Interviewer: How does a binder hold a surface where greasy side chains sit among charges and exposed backbone? That is the problem on the Clp R domain of the Pseudomonas aeruginosa AAA+ ATPase ClpV1.

The target is: FGKLNSLAYKAIEAATVFCKLRGNPYVELVHWFHQILQLPDSDLHQIVRQSGIDPARLAKDLTEALDRLPRGSTSITDLSSHVEEAVERGWVYGSLMFGESQVRTGYLVIGILKTPSLRHALTGLSAEFAKLKVEALTERFD

The starting 64-residue minibinder is: SRELERLKRKIRRYMLAVSEQNRRNRQGQEAIRAFRGIVQEITSPAELERRYANFKRHIEALEQ

A model of the two together, with the target as the first chain:
């Protein structure tokens, strides 16, 4: 997580607080993406606007996904393996494709889409995420 | 093009050497796997040279 840029890092901190307040046992991709999407300067926020994703449908889908998460946890909040893997994948592709050492939220999206299990987890949150295309995202950051 | 294919062969040989040097480095193997996919998709020699430079820097960073 020291590889995240400051915006992505602040969002994961907010997602951790959010997860704890909800009583969820793990910080999931949905917690993190929910927080990143609140940030109009984030790559993710801008990508959503530019990809033809319906923001009302996306917001509804993410709320429903949050409501399906287990509740009542009193344990110490941990990051899910999907969140950890997304950071690593975002770093690898950000470095190889764009020569960057810090992970922007756009690189998280690319890393997720390039990783079948993470892609399934993301599109499972909302079918609107299927509108994201790696080719278009790659051009955005070149 | 002949230039593109010659460059891809050079890069694939480099990746083999790096893989041997990083046999027990999981992050190194992950980077090589990702880069192999990137090389396969590239159709421009200039783009390939840029990505190749990025890959070399990435591997150097892992080996520190």

Designer: Every structure and outcome here reflects a computed view of the interface, not a laboratory measurement. The binder's second and third helices cover the target's W91, Y93, L96 and M97, flanked by salt bridges.

Interviewer: Could the first mutation, A61->I, cost the binder some grip?

Designer: Yes, the predicted grip loosens greatly. Binder A61, in helix 3, has no steady target contact, yet with isoleucine the binder has no reliable placement. The contacts don't explain why.

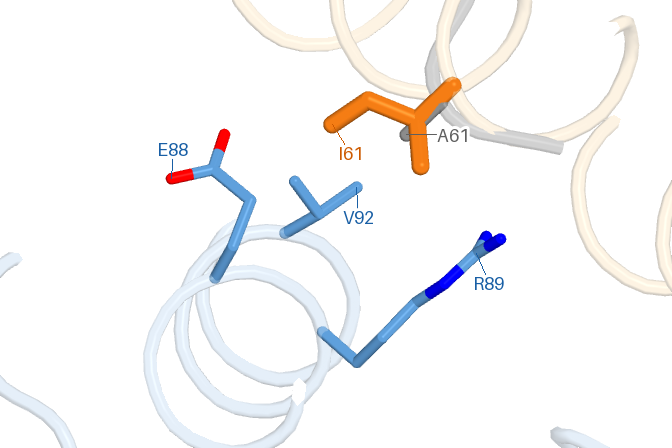
A61->I near target E88, R89 and V92, with the old binder overlaid on the new pose, the old side chain gray, the new orange and the target blue. The close-ups each come from a single predicted structure, whose polar contacts are dashed; a bond that most other predictions lack is treated as absent in the text.

Interviewer: Is combining E30->R, I38->E, E41->R and R51->E favourable or unfavourable?

Designer: Strongly unfavourable in the prediction, with no dependable pose. The charge reversals hit salt bridges to target R89, K114 and D142, while binder I38 becomes charged where it lay against target Y93, L96 and M97. Any of these could be responsible.

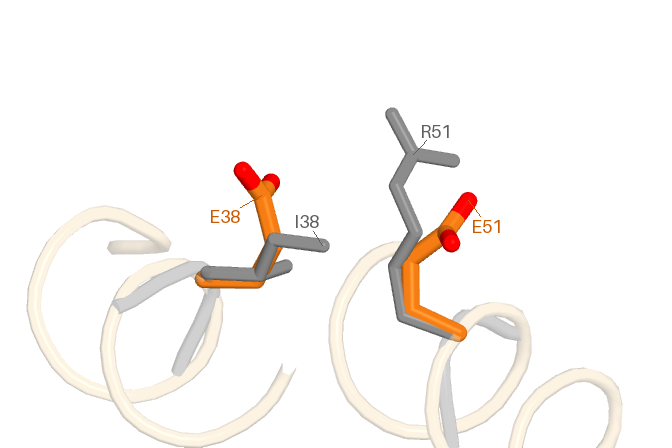
R51->E and I38->E, with the old binder overlaid on the new pose.

Interviewer: With A31->V, R51->V and N54->Y, does the binder become less sticky?

Designer: Yes, it is predicted to be far less sticky, and its placement is uncertain. Binder A31 only grazes the target, but R51 and N54 hydrogen-bond to the backbone of target M97 and L96, respectively. Replacing them may remove bonds that position helix 3.

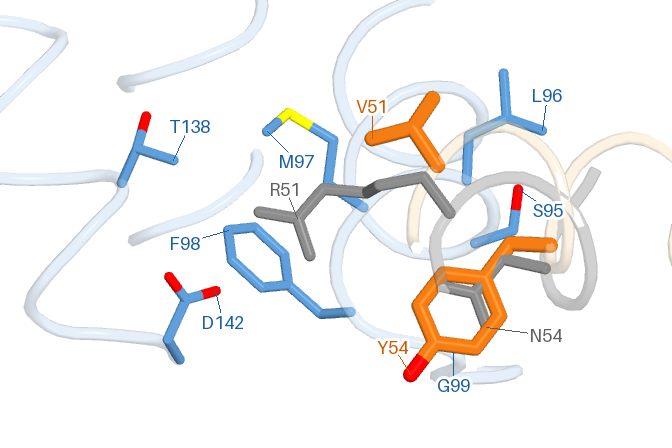
N54->Y and R51->V beside target L96, M97 and D142.

Interviewer: Is binding lower or higher after Q27->E, I38->L, N54->A and A61->E?

Designer: Much lower, as modelled, without a convincing pose. Binder position 27 turns acidic near target E88, leucine reshapes a hydrophobic contact, and alanine cannot make N54's hydrogen bond. Their effects can't be separated from the change at 61.

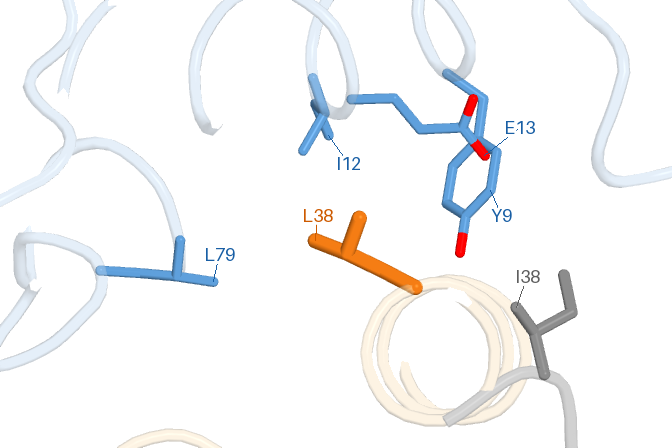
I38->L near target Y9, I12, E13 and L79, with the old binder overlaid on the new pose.

Interviewer: How does N54->H with F55->W compare with the current lead?

Designer: It probably underperforms by far, and no clear pose is predicted. Both original binder residues rest against target L96, where larger rings may not fit.

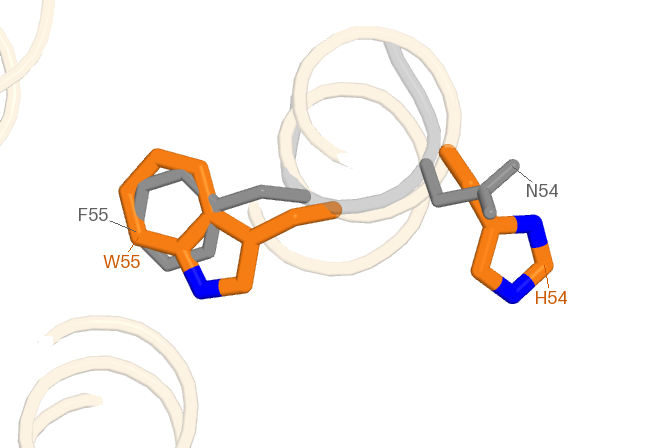
N54->H and F55->W, with the old binder overlaid on the new pose.

Interviewer: Could M15->I, E47->Q and A61->I loosen the grip?

Designer: No, the predicted grip tightens, and this replaces the starting design as the current lead. Binder Q47 brushes target D142, so removing the negative charge may ease repulsion. Neither isoleucine makes steady contact. A61->I fares badly alone, so its effect appears to depend on context.

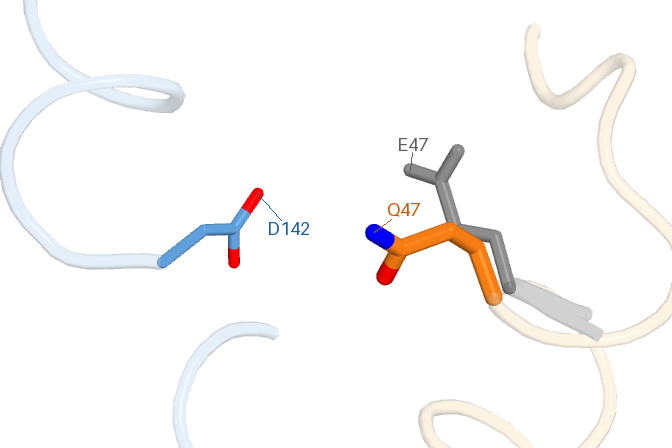
E47->Q beside target D142.

Interviewer: Is a round of A34->S, R51->K and N54->A favourable?

Designer: It is predicted to be very unfavourable, leaving the pose unresolved. Serine adds polarity where binder A34 meets target Y93. Lysine keeps R51's charge but not its hydrogen-bonding geometry, and N54's amide is gone. Each might contribute.

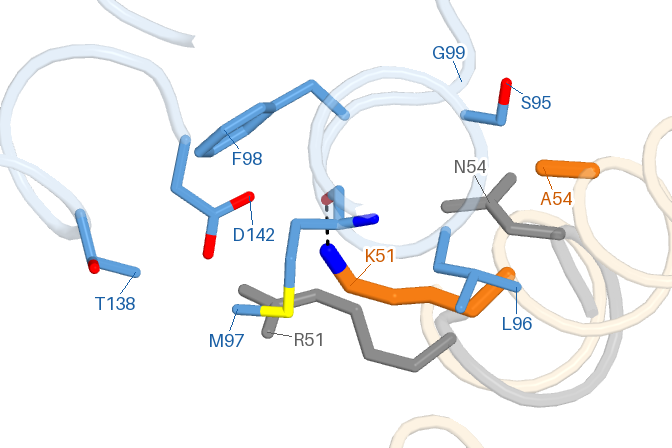
R51->K and N54->A beside target L96, M97 and D142.

Interviewer: Do R33->N, F35->A and H58->F make it less sticky?

Designer: Yes, far less by prediction, with no trustworthy placement. Binder R33 and F35 make little contact here, whereas H58 lies against target W91, S95 and L96 and hydrogen-bonds to S95. Phenylalanine cannot make that bond, and shrinking F35 might also weaken the binder's core.

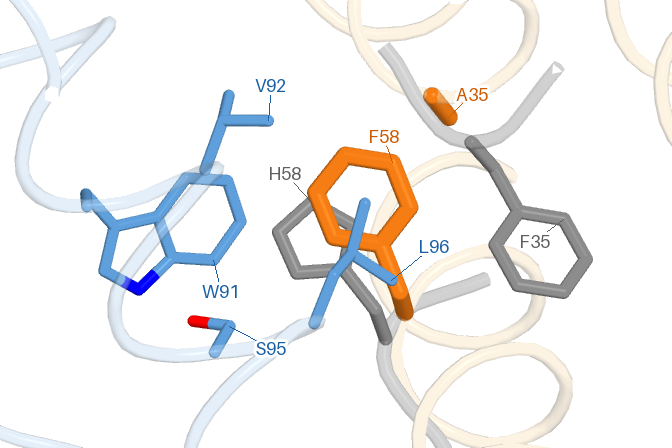
H58->F and F35->A beside target W91, V92, S95 and L96.

Interviewer: Is binding lower or higher after E30->I?

Designer: Slightly higher, as computed, so it is kept. This helix 2 position trades a salt bridge with target R89 for packing against E88 and R89. Charged side chains have hydrocarbon stems, and covering them may be worth more than an exposed ion pair.

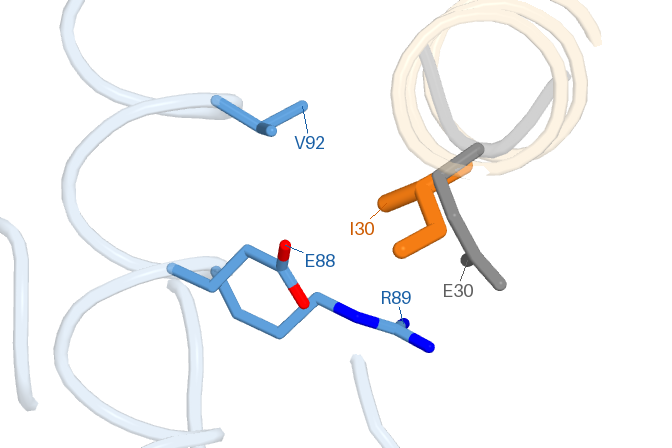
E30->I beside target E88, R89 and V92.

Interviewer: How does R51->V alone measure up?

Designer: It is expected to underperform slightly, and is dropped. The binder loses arginine's contacts with target M97 and D142, plus I38's packing against M97, and valine only skims target L96. New contacts may partly compensate: binder A31, F35 and R57 meet target V92, L96 and G99, respectively.

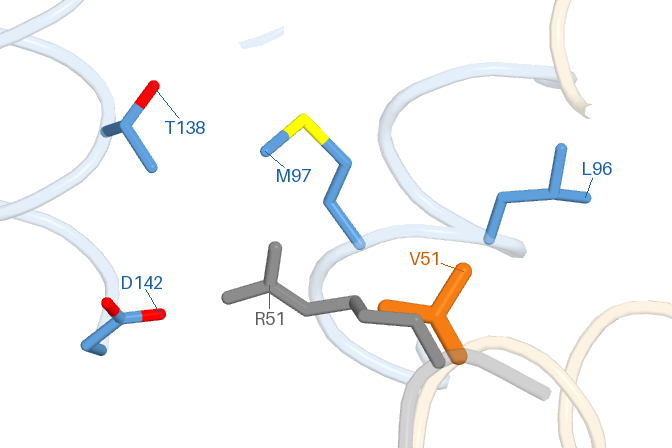
R51->V beside target L96, M97, T138 and D142.

Interviewer: Could N25->S, Q27->K, I30->L and R33->N cost some grip?

Designer: No, the modelled grip tightens slightly, and all four carry forward. Binder L30 reaches target V92 as well as E88 and R89, while N33 removes a positive charge near R89. Binder K27 just grazes target E88, and loop residue S25 has no steady contact. No single mutation can take the credit.

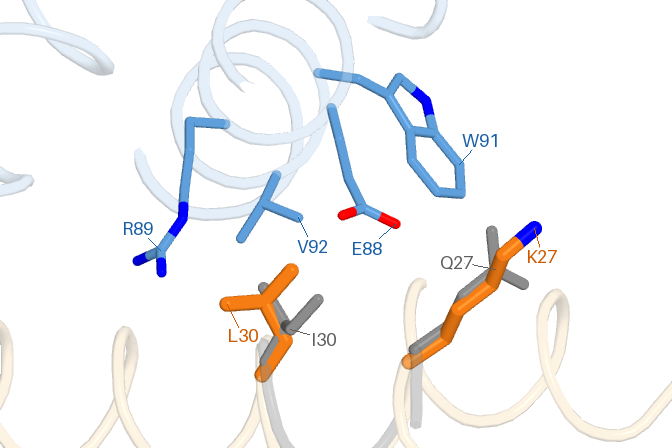
I30->L and Q27->K beside target E88, R89, W91 and V92.

Interviewer: Are R51->V, N54->Y and H58->L together favourable or unfavourable?

Designer: Unfavourable in the prediction. Binder Y54 spreads across target L96 through G99, and L58 retains most of histidine's packing, but the hydrogen bonds to target S95, L96 and M97 and the D142 salt bridge disappear. Packing seems not to repay those losses.

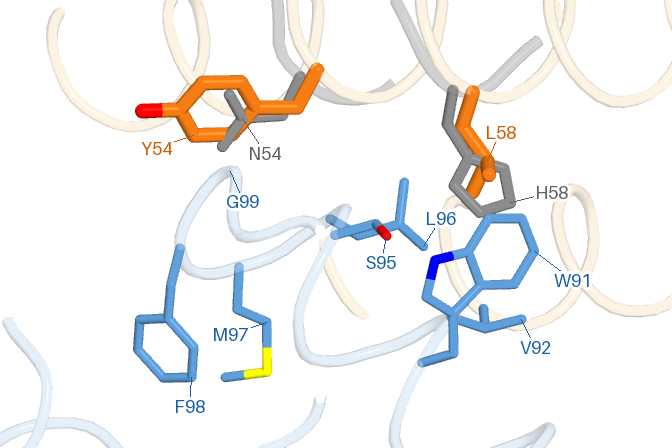
N54->Y and H58->L beside target W91, V92 and S95 through G99.

Interviewer: Does A34->W with N54->H reduce stickiness?

Designer: Yes, predicted stickiness falls sharply. Binder H54 gains backbone hydrogen bonds, and W34 extends beyond target Y93 to R89, V92 and K114. But binder I38 loses target Y93, and binder E41 loses its salt bridge to K114. The bulky tryptophan may wedge helix 2 away.

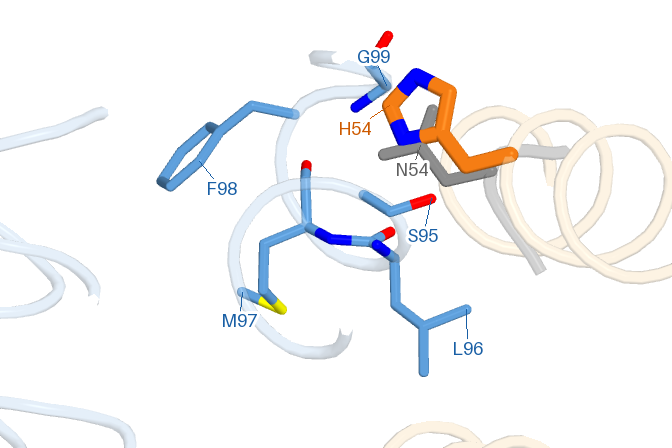
N54->H beside target S95 through G99.

Interviewer: Is binding lower or higher with F35->Y and Q47->Y?

Designer: Far lower, as computed, with no settled pose. The original binder residues only brush target L96 and D142, so lost contacts explain little. Added bulk might disturb the fold or the fit.

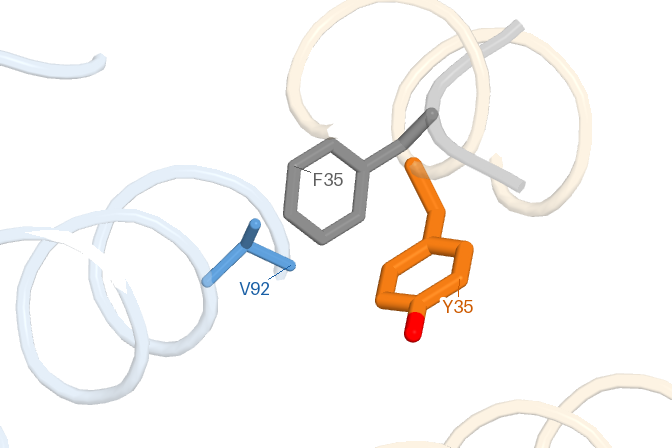
F35->Y near target V92, with the old binder overlaid on the new pose.

Interviewer: How does E41->Q with N54->A compare with the current lead?

Designer: It probably underperforms badly, going by the prediction. Binder Q41 loses the salt bridge to target K114, and A54 still touches target L96 but cannot hydrogen-bond to it. A new contact between binder I61 and target W91 apparently doesn't compensate.

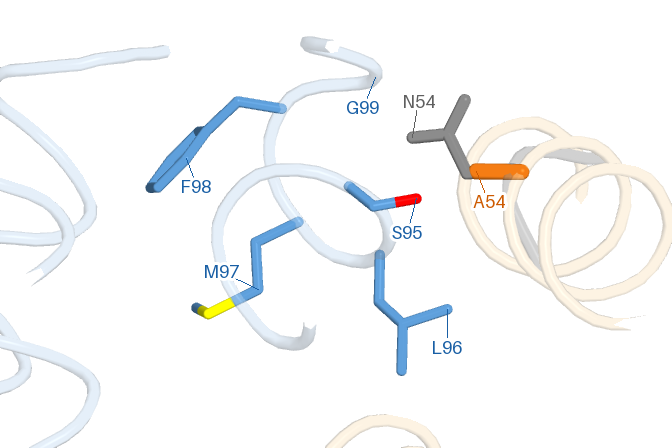
N54->A beside target S95 through G99.

Interviewer: Could N22->H and I42->S weaken the grip?

Designer: No, the predicted grip tightens slightly, and both stay. Neither binder position, in helix 1 and a loop respectively, steadily touches the target before or after. Binder Q47 gains a hydrogen bond to target D142, so the benefit may be indirect.

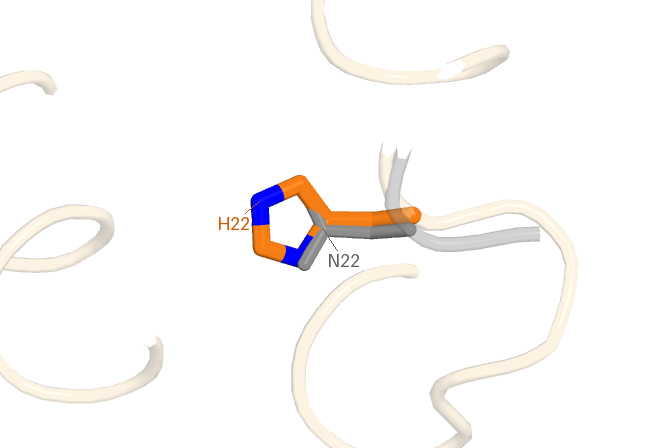
N22->H on the binder.

Interviewer: Which design comes out best overall?

Designer: That one, with a confidently modelled interface and far better predicted binding than the start. Its sequence is: SRELERLKRKIRRYILAVSEQHRRSRKGQLAINAFRGIVQESTSPAQLERRYANFKRHIEILEQ

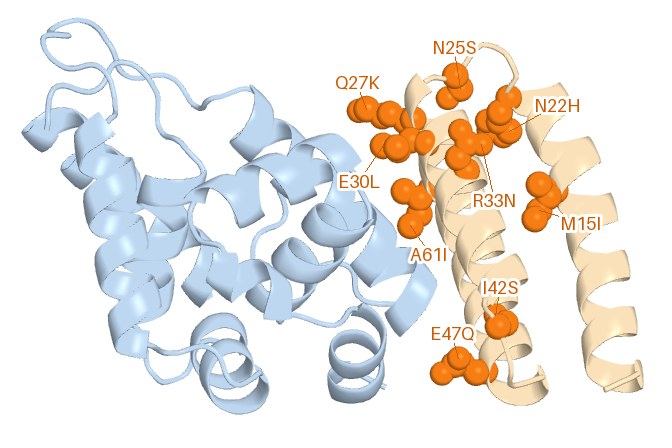
The final complex, with the target pale blue, the binder pale orange and side chains that differ from the start as orange spheres.

Interviewer: So what does this target want from a binder?

Designer: The predictions favour hydrophobic cover framed by polar contacts. On binder helix 2, that means leucine at 30 against target E88, R89 and V92, a small A34 against Y93, and I38 across Y93, L96 and M97. Binder R26 and E41 pair with target E88 and K114.

On helix 3, binder F55 covers target L96. Binder R51, N54 and R57 hydrogen-bond to the target's backbone, H58 to its S95, and neutral Q47 joins R51 at its D142.

The predictions disfavour reversed charges, bulk at binder 34 or 55, and giving up the polar bonds at 41, 54 and 58, though those warnings all come from combined mutations.